Interviewer: The target is an SseB N-terminal domain-containing protein from Desulfuromonadia: MTELDKALTVLRQDMTDAKSQSAFYDLFLNATFYVPILDEAAEVEDNAAQKGEVLPLVIEAEGNDYLMLFDTKERLQEWTQADARYVEVPGYVLAATTMPPLHWALNAGTEYSKQFLPDEIAWLRDVVERCNAAAAKQQG

The starting binder is a nanobody, numbered sequentially along its chain: QVQLQESGGGLVQAGGSLRLSCVASGRTLSELLNVWFRQAPGKERKFVAAIYGDRTFYAESVKGRFTISRDNAKNTVHLQMNSLKPEDTAVYYCHSLNWNRREAYWGKGTQVTVSS

Modelled complex:
Amino acid sequence: MTELDKALTVLRQDMTDAKSQSAFYDLFLNATFYVPILDEAAEVEDNAAQKGEVLPLVIEAEGNDYLMLFDTKERLQEWTQADARYVEVPGYVLAATTMPPLHWALNAGTEYSKQFLPDEIAWLRDVVERCNAAAAKQQG
Amino acid sequence: QVQLQESGGGLVQAGGSLRLSCVASGRTLSELLNVWFRQAPGKERKFVAAIYGDRTFYAESVKGRFTISRDNAKNTVHLQMNSLKPEDTAVYYCHSLNWNRREAYWGKGTQVTVSS
């Protein structure tokens, strides 16, 4: 049970509580996530693996696309049932660079899974942008 | 076909500087999230710095010492590494990503070794 799991558990007791929201989202933005990637180039053509193209794993469900995120390597491996390739990305980079209509699916297959809606991700993106603007003002 | 190529790695004494470059062909880097990752021997690949549009992001361990930038005319991303420490020793990888378009590209990496 990670600190992120504990914060999510508290937030789920009252999704409108500002203190538990801040606790969860601050932990998320400062955490590092394993994002599974597929080497689809190797399946398409004889020499496709030499192109160096790798696709992030996105799952379609109920008409929505989900970028899969895992906060531990073990959770990623349990979900993929294999030694999956991945990139390791901070939450604040994910928030700054994910655009609608893409969703996130955090820790799928666990008790602590959470889906993030595009509006929720946009809100997180705005939080990151305000923090960056504040930091830039202090430098200059 | 898209290719990324890193350069500028090497052996340097602690306190020294290196400038890494990642040159892309087949895709315009200004439209992508460009990330430097590093992997020390026996360790996981860790985030170092990213540039997306005009925004830059840094891991806490490199903030103030490393600077990421992009030269759009040359389709190149740079990582200026100052005040290097032995713990910065790693293979540095350039990745270029777009989550929404399911695009991910990476280079072969460039070795950086910092001696004490």

What is the site like?

Designer: It combines a helical face, including the target's Tyr92, Val93 and Thr97, with strands carrying Val54, Pro56 and Asp65 and a loop around Met99. Structures and outcomes alike are computed, not measured, so every binding verdict is a prediction.

Interviewer: Each mutant is compared with the parent, the best design so far. Would phenylalanine in place of the binder's Asn100, in CDR3, bind better or worse?

Designer: Far worse, by prediction, with no reliable pose. Asn100 hydrogen-bonds to the backbone of the target's Met99 and rests against Met99 and Leu102. Phenylalanine cannot make that bond and may be too bulky.

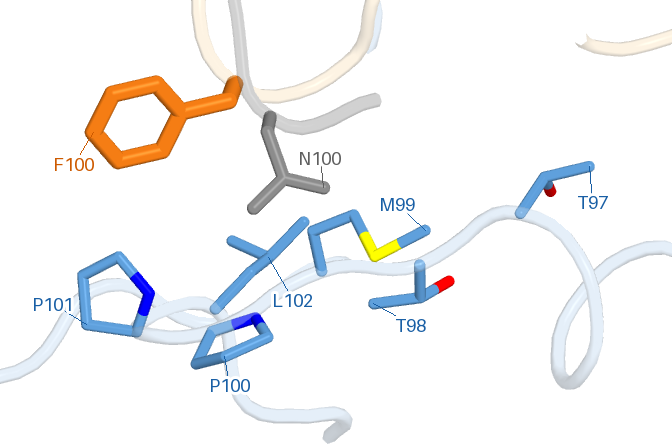
Phenylalanine replacing Asn100 near target Met99 and Leu102, with the old side chain gray, the new one orange and the target's residues blue. The close-ups each come from a single predicted structure, whose polar contacts are dashed; the text goes by what most predictions agree on, which may be fewer bonds.

Interviewer: Is the binder stronger or weaker with glycine in place of Ala104, in CDR3?

Designer: Stronger in the model, so this becomes the parent. Alanine packs against the target's Val54, whereas glycine makes a backbone-to-backbone hydrogen bond with it. Losing the methyl group probably lets the chains draw together.

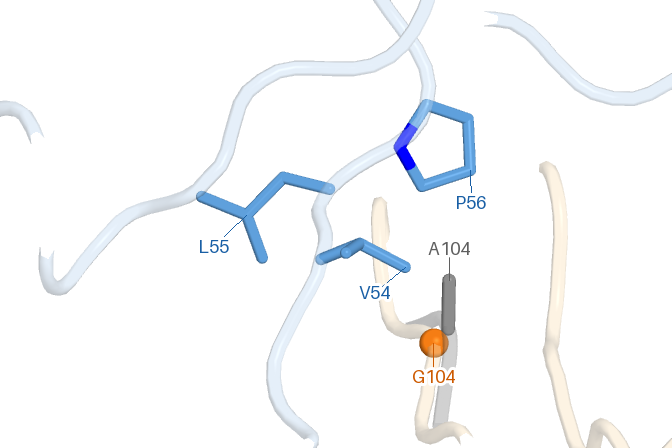
Glycine replacing Ala104 beside target Val54, Leu55 and Pro56.

Interviewer: Does arginine in place of Leu33, in CDR1, favour binding?

Designer: It is predicted to disfavour it heavily, and the pose becomes uncertain. Leucine lies against the target's Val93 and Thr97, a largely nonpolar patch that probably accommodates a long, charged side chain poorly.

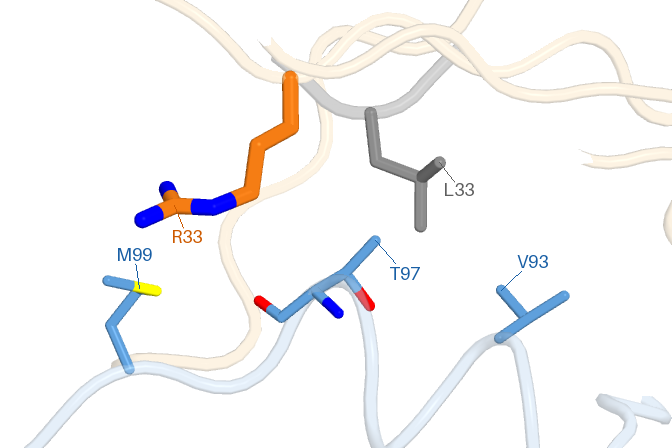
Arginine replacing Leu33 near target Val93 and Thr97.

Interviewer: Does leucine in place of Glu103, in CDR3, loosen the hold?

Designer: Yes, the modelled hold is reduced. Either residue only grazes the target's Val54, Leu55 and Pro56, and the binder's Glu44 even gains a hydrogen bond to target Tyr34. The contacts don't explain the drop.

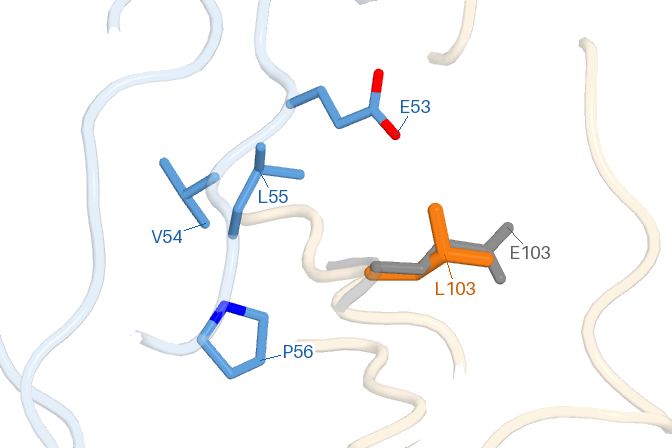
Leucine replacing Glu103 near target Val54, Leu55 and Pro56.

Interviewer: True or false: methionine in place of Arg102, in CDR3, would outperform the parent.

Designer: False, it is expected to fall far short. Methionine keeps the packing against the target's Val58 but loses arginine's salt bridge to Asp65, which suggests the charge matters.

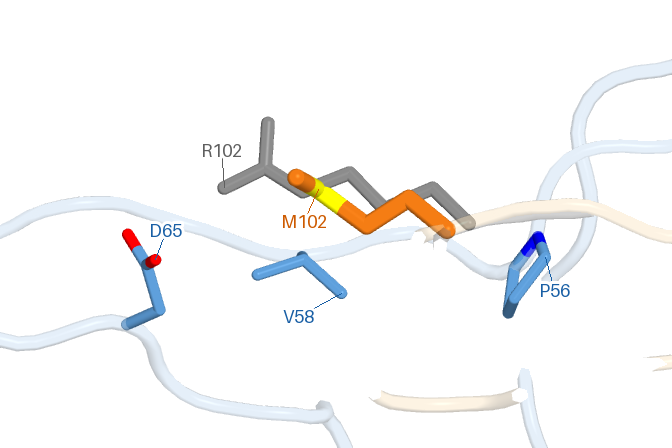
Methionine replacing Arg102 near target Val58 and Asp65.

Interviewer: Better or worse with glutamate in place of Tyr105, in CDR3?

Designer: Much worse in the prediction, which finds no convincing pose. Tyrosine packs against the target's Glu53. The swap removes the ring and would put one negative charge near another, a likely source of repulsion.

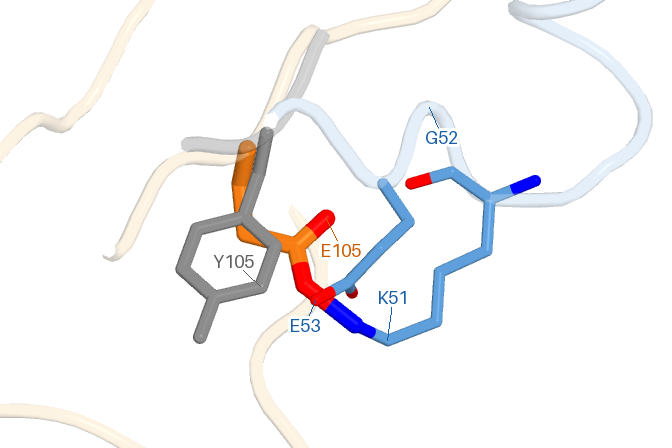
Glutamate replacing Tyr105 near target Gly52 and Glu53.

Interviewer: Stronger or weaker with leucine in place of Tyr52, in CDR2?

Designer: Predicted binding is much weaker. Tyrosine spans the target's Thr97 and Met99, while leucine reaches only Thr97, and the binder's Leu33 loses touch with target Val93. Leucine seems too short here.

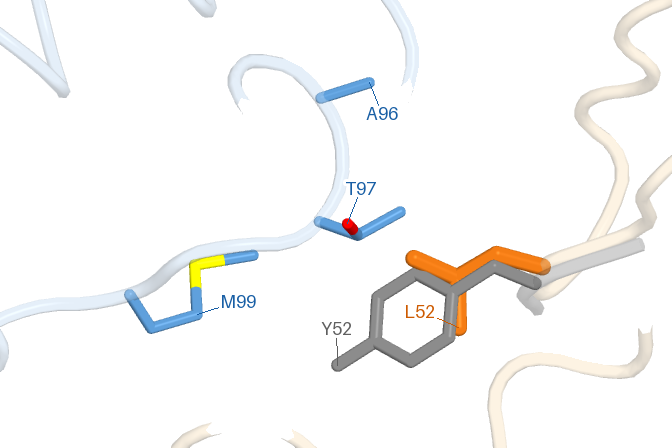
Leucine replacing Tyr52 near target Thr97 and Met99.

Interviewer: How is binding affected by methionine in place of Leu33, together with leucine in place of Phe57, in CDR2?

Designer: The model strongly disfavours the pair and cannot place the binder with confidence. In the parent, Leu33 meets the target's Val93 and Thr97, and Phe57 covers Tyr92, Val93 and Ala96. Both swaps alter packing on one helix, so this mutant cannot apportion blame.

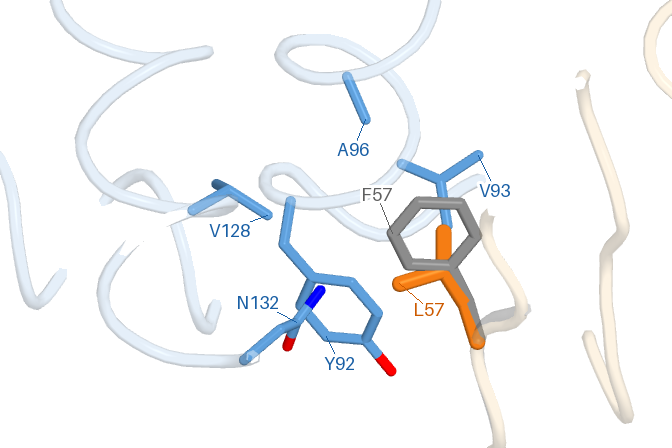
Leucine replacing Phe57, laid onto the parent's pose, near target Tyr92, Val93 and Ala96.

Interviewer: Is the hold reduced by isoleucine in place of Leu33, with serine in place of Arg55, in CDR2?

Designer: No, the computed hold is firmer, and both swaps carry forward. Isoleucine keeps the target's Thr97 but not Val93. Serine gives up arginine's packing and salt bridge with target Glu129, and merely brushes Asn132. That bridge appears dispensable, but these losses don't explain the gain, and neither swap alone can be credited.

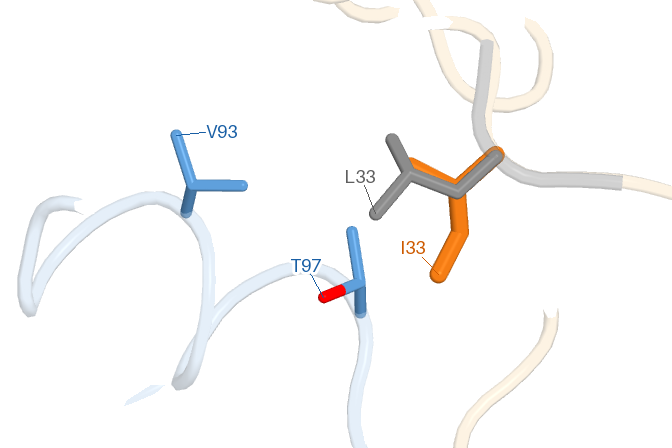
Isoleucine replacing Leu33 near target Val93 and Thr97.

Interviewer: True or false: phenylalanine in place of Tyr52, plus leucine in place of Phe57, would beat the parent.

Designer: False, the prediction puts it far behind. On the target, position 52 trades Met99 for Ala96, while position 57 loses Ala96 and Val128 and picks up Asn132. The binder's Glu44 and Phe47 gain packing, but its Trp99 loses target Val87. Either swap could be responsible.

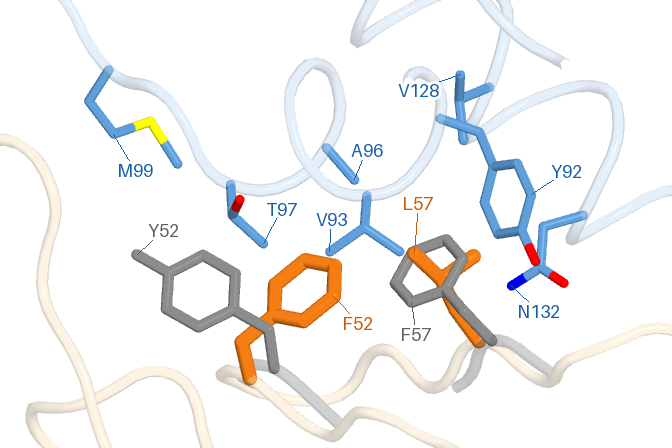
Phenylalanine replacing Tyr52 and leucine replacing Phe57 near target Tyr92, Ala96, Thr97 and Met99.

Interviewer: Would serine in place of Gly104 bind better or worse?

Designer: Far worse, as modelled. Serine still hydrogen-bonds to the backbone of the target's Val54, but the backbone-to-backbone pairing goes. So does the one between binder Trp106 and target Gly52, and binder Trp99 loses target Val87. As with alanine, even a small side chain seems to obstruct close pairing.

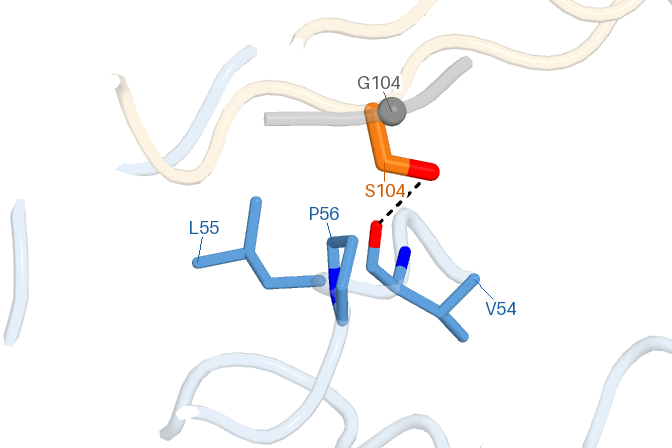
Serine replacing Gly104 beside target Val54, Leu55 and Pro56.

Interviewer: Stronger or weaker with leucine in place of Phe57 on its own?

Designer: Much weaker, the model says. Leucine keeps the target's Tyr92 and Val93 and adds Asn132, but loses Ala96 and Val128. Other contacts shift too: binder Tyr52 slips from target Met99 to Ala96, and binder Trp99 leaves target Val87. The broad ring probably seats the whole binder, and its loss could account for both double mutants with this swap.

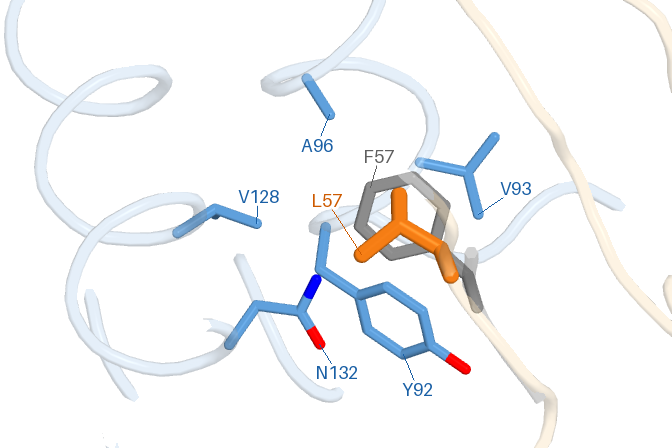
Leucine replacing Phe57 near target Tyr92, Val93, Ala96 and Val128.

Interviewer: Does serine in place of Ile33 favour or disfavour binding?

Designer: It sharply disfavours predicted binding, leaving no dependable pose. Isoleucine packs on the target's Thr97, and serine is probably too small and polar to substitute. Together with arginine, that points to a need for a medium-sized hydrophobic residue.

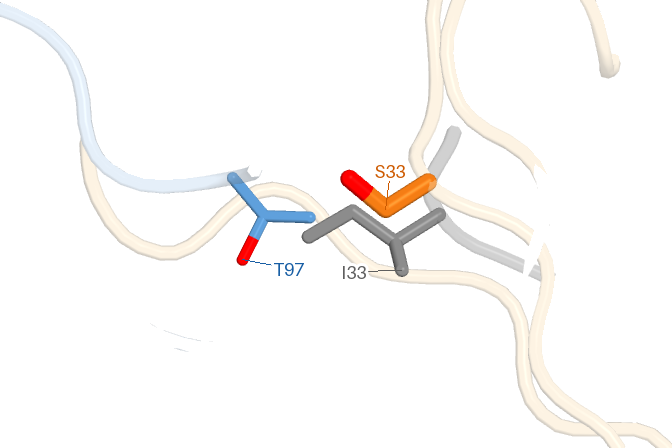
Serine replacing Ile33 near target Thr97.

Interviewer: Does the hold suffer with alanine in place of Ser55 and asparagine in place of Glu103?

Designer: Yes, the expected hold is greatly reduced and the pose is in doubt. Ser55 only skims the target's Asn132, and Glu103 its Val54 to Pro56, so contacts offer no explanation. Both replacements of Glu103 remove a negative charge, but here the swaps cannot be separated.

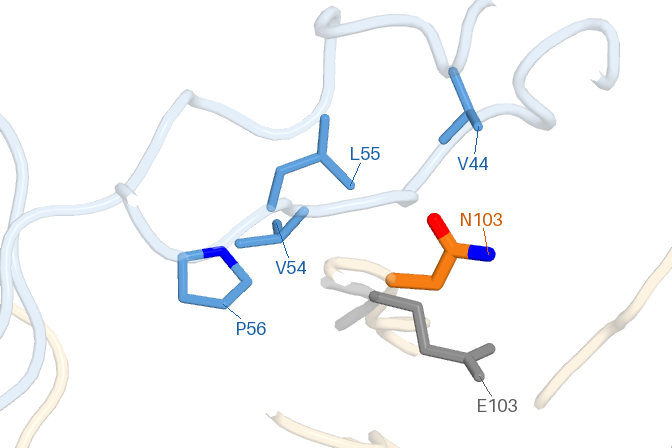
Asparagine replacing Glu103 near target Val54, Leu55 and Pro56.

Interviewer: True or false: leucine in place of both Phe57 and Arg102 would outperform the parent.

Designer: False, it is predicted to underperform badly, without a trustworthy pose. The mutant lacks both the ring against the target's Tyr92 and Ala96 and the charge that pairs with its Asp65. Each loss is already costly alone.

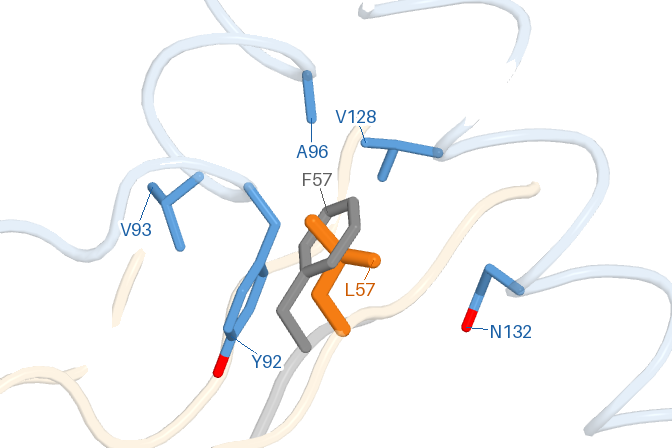
Leucine replacing Phe57 near target Tyr92, Val93 and Ala96.

Interviewer: Better or worse with serine in place of Asn98, in CDR3?

Designer: Better by prediction, making it the new parent. Both residues have only glancing contact with the target's Pro56. Serine might suit the shape of the loop, but the contacts don't show why it helps.

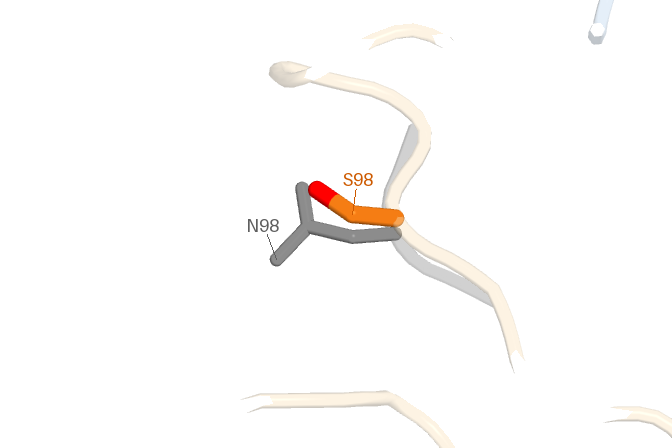
Serine replacing Asn98, with no target residue close enough to be drawn.

Interviewer: Stronger or weaker with threonine in place of Asn100?

Designer: Weaker in the model, so the parent stays. Threonine loses the hydrogen bond to the backbone of the target's Met99 and hardly reaches Met99 or Leu102. Given phenylalanine's result too, asparagine's amide and reach both seem to matter.

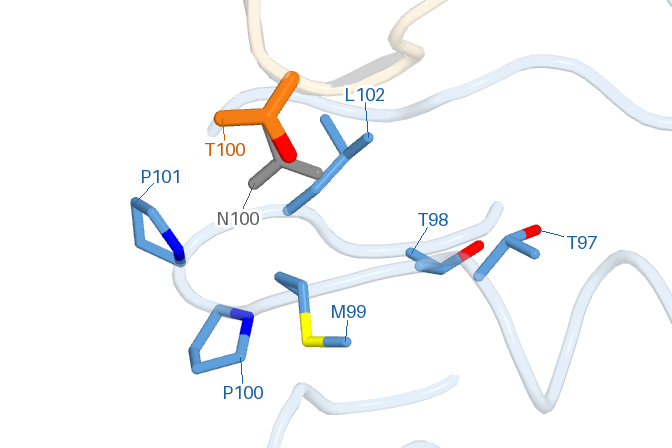
Threonine replacing Asn100 near target Met99 and Leu102.

Interviewer: Which design comes out best overall?

Designer: The one carrying Ile33, Ser55, Ser98 and Gly104. It has a confidently modelled interface and is predicted to bind far better than the start: QVQLQESGGGLVQAGGSLRLSCVASGRTLSELINVWFRQAPGKERKFVAAIYGDSTFYAESVKGRFTISRDNAKNTVHLQMNSLKPEDTAVYYCHSLSWNRREGYWGKGTQVTVSS

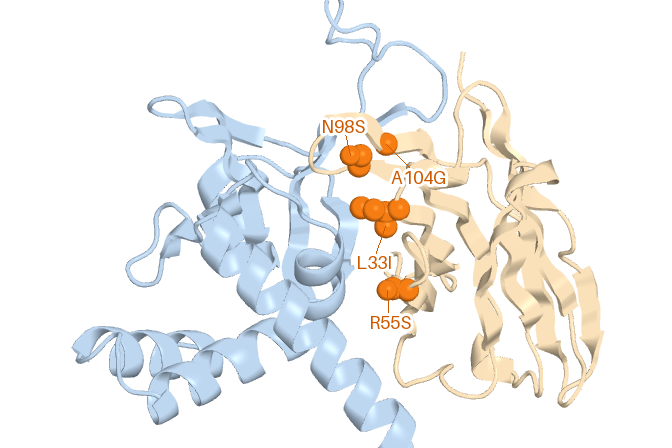
The whole final complex, with the target pale blue, the binder pale orange and side chains that differ from the start as orange spheres.

Interviewer: What does this target want from a binder?

Designer: On the helical face, the predictions favour a branched hydrophobic residue at binder position 33, tyrosine at 52 and phenylalanine at 57. In CDR3, they favour Asn100 for the target's Met99 backbone, Arg102 for its Asp65, Gly104 for pairing with its Val54, and Tyr105 against its Glu53. The binder's Trp99 fills a broad hydrophobic patch, and its Glu44 and Lys46 form salt bridges with target Lys73 and Glu88, though no swap tests these.

The predictions also favour binder Ser98, Glu103 and, alongside Ile33, Ser55, for reasons the contacts leave open. They argue against arginine or serine at 33, leucine for the rings at 52 or 57, losing the charge at 102, a side chain at 104 and an acid at 105.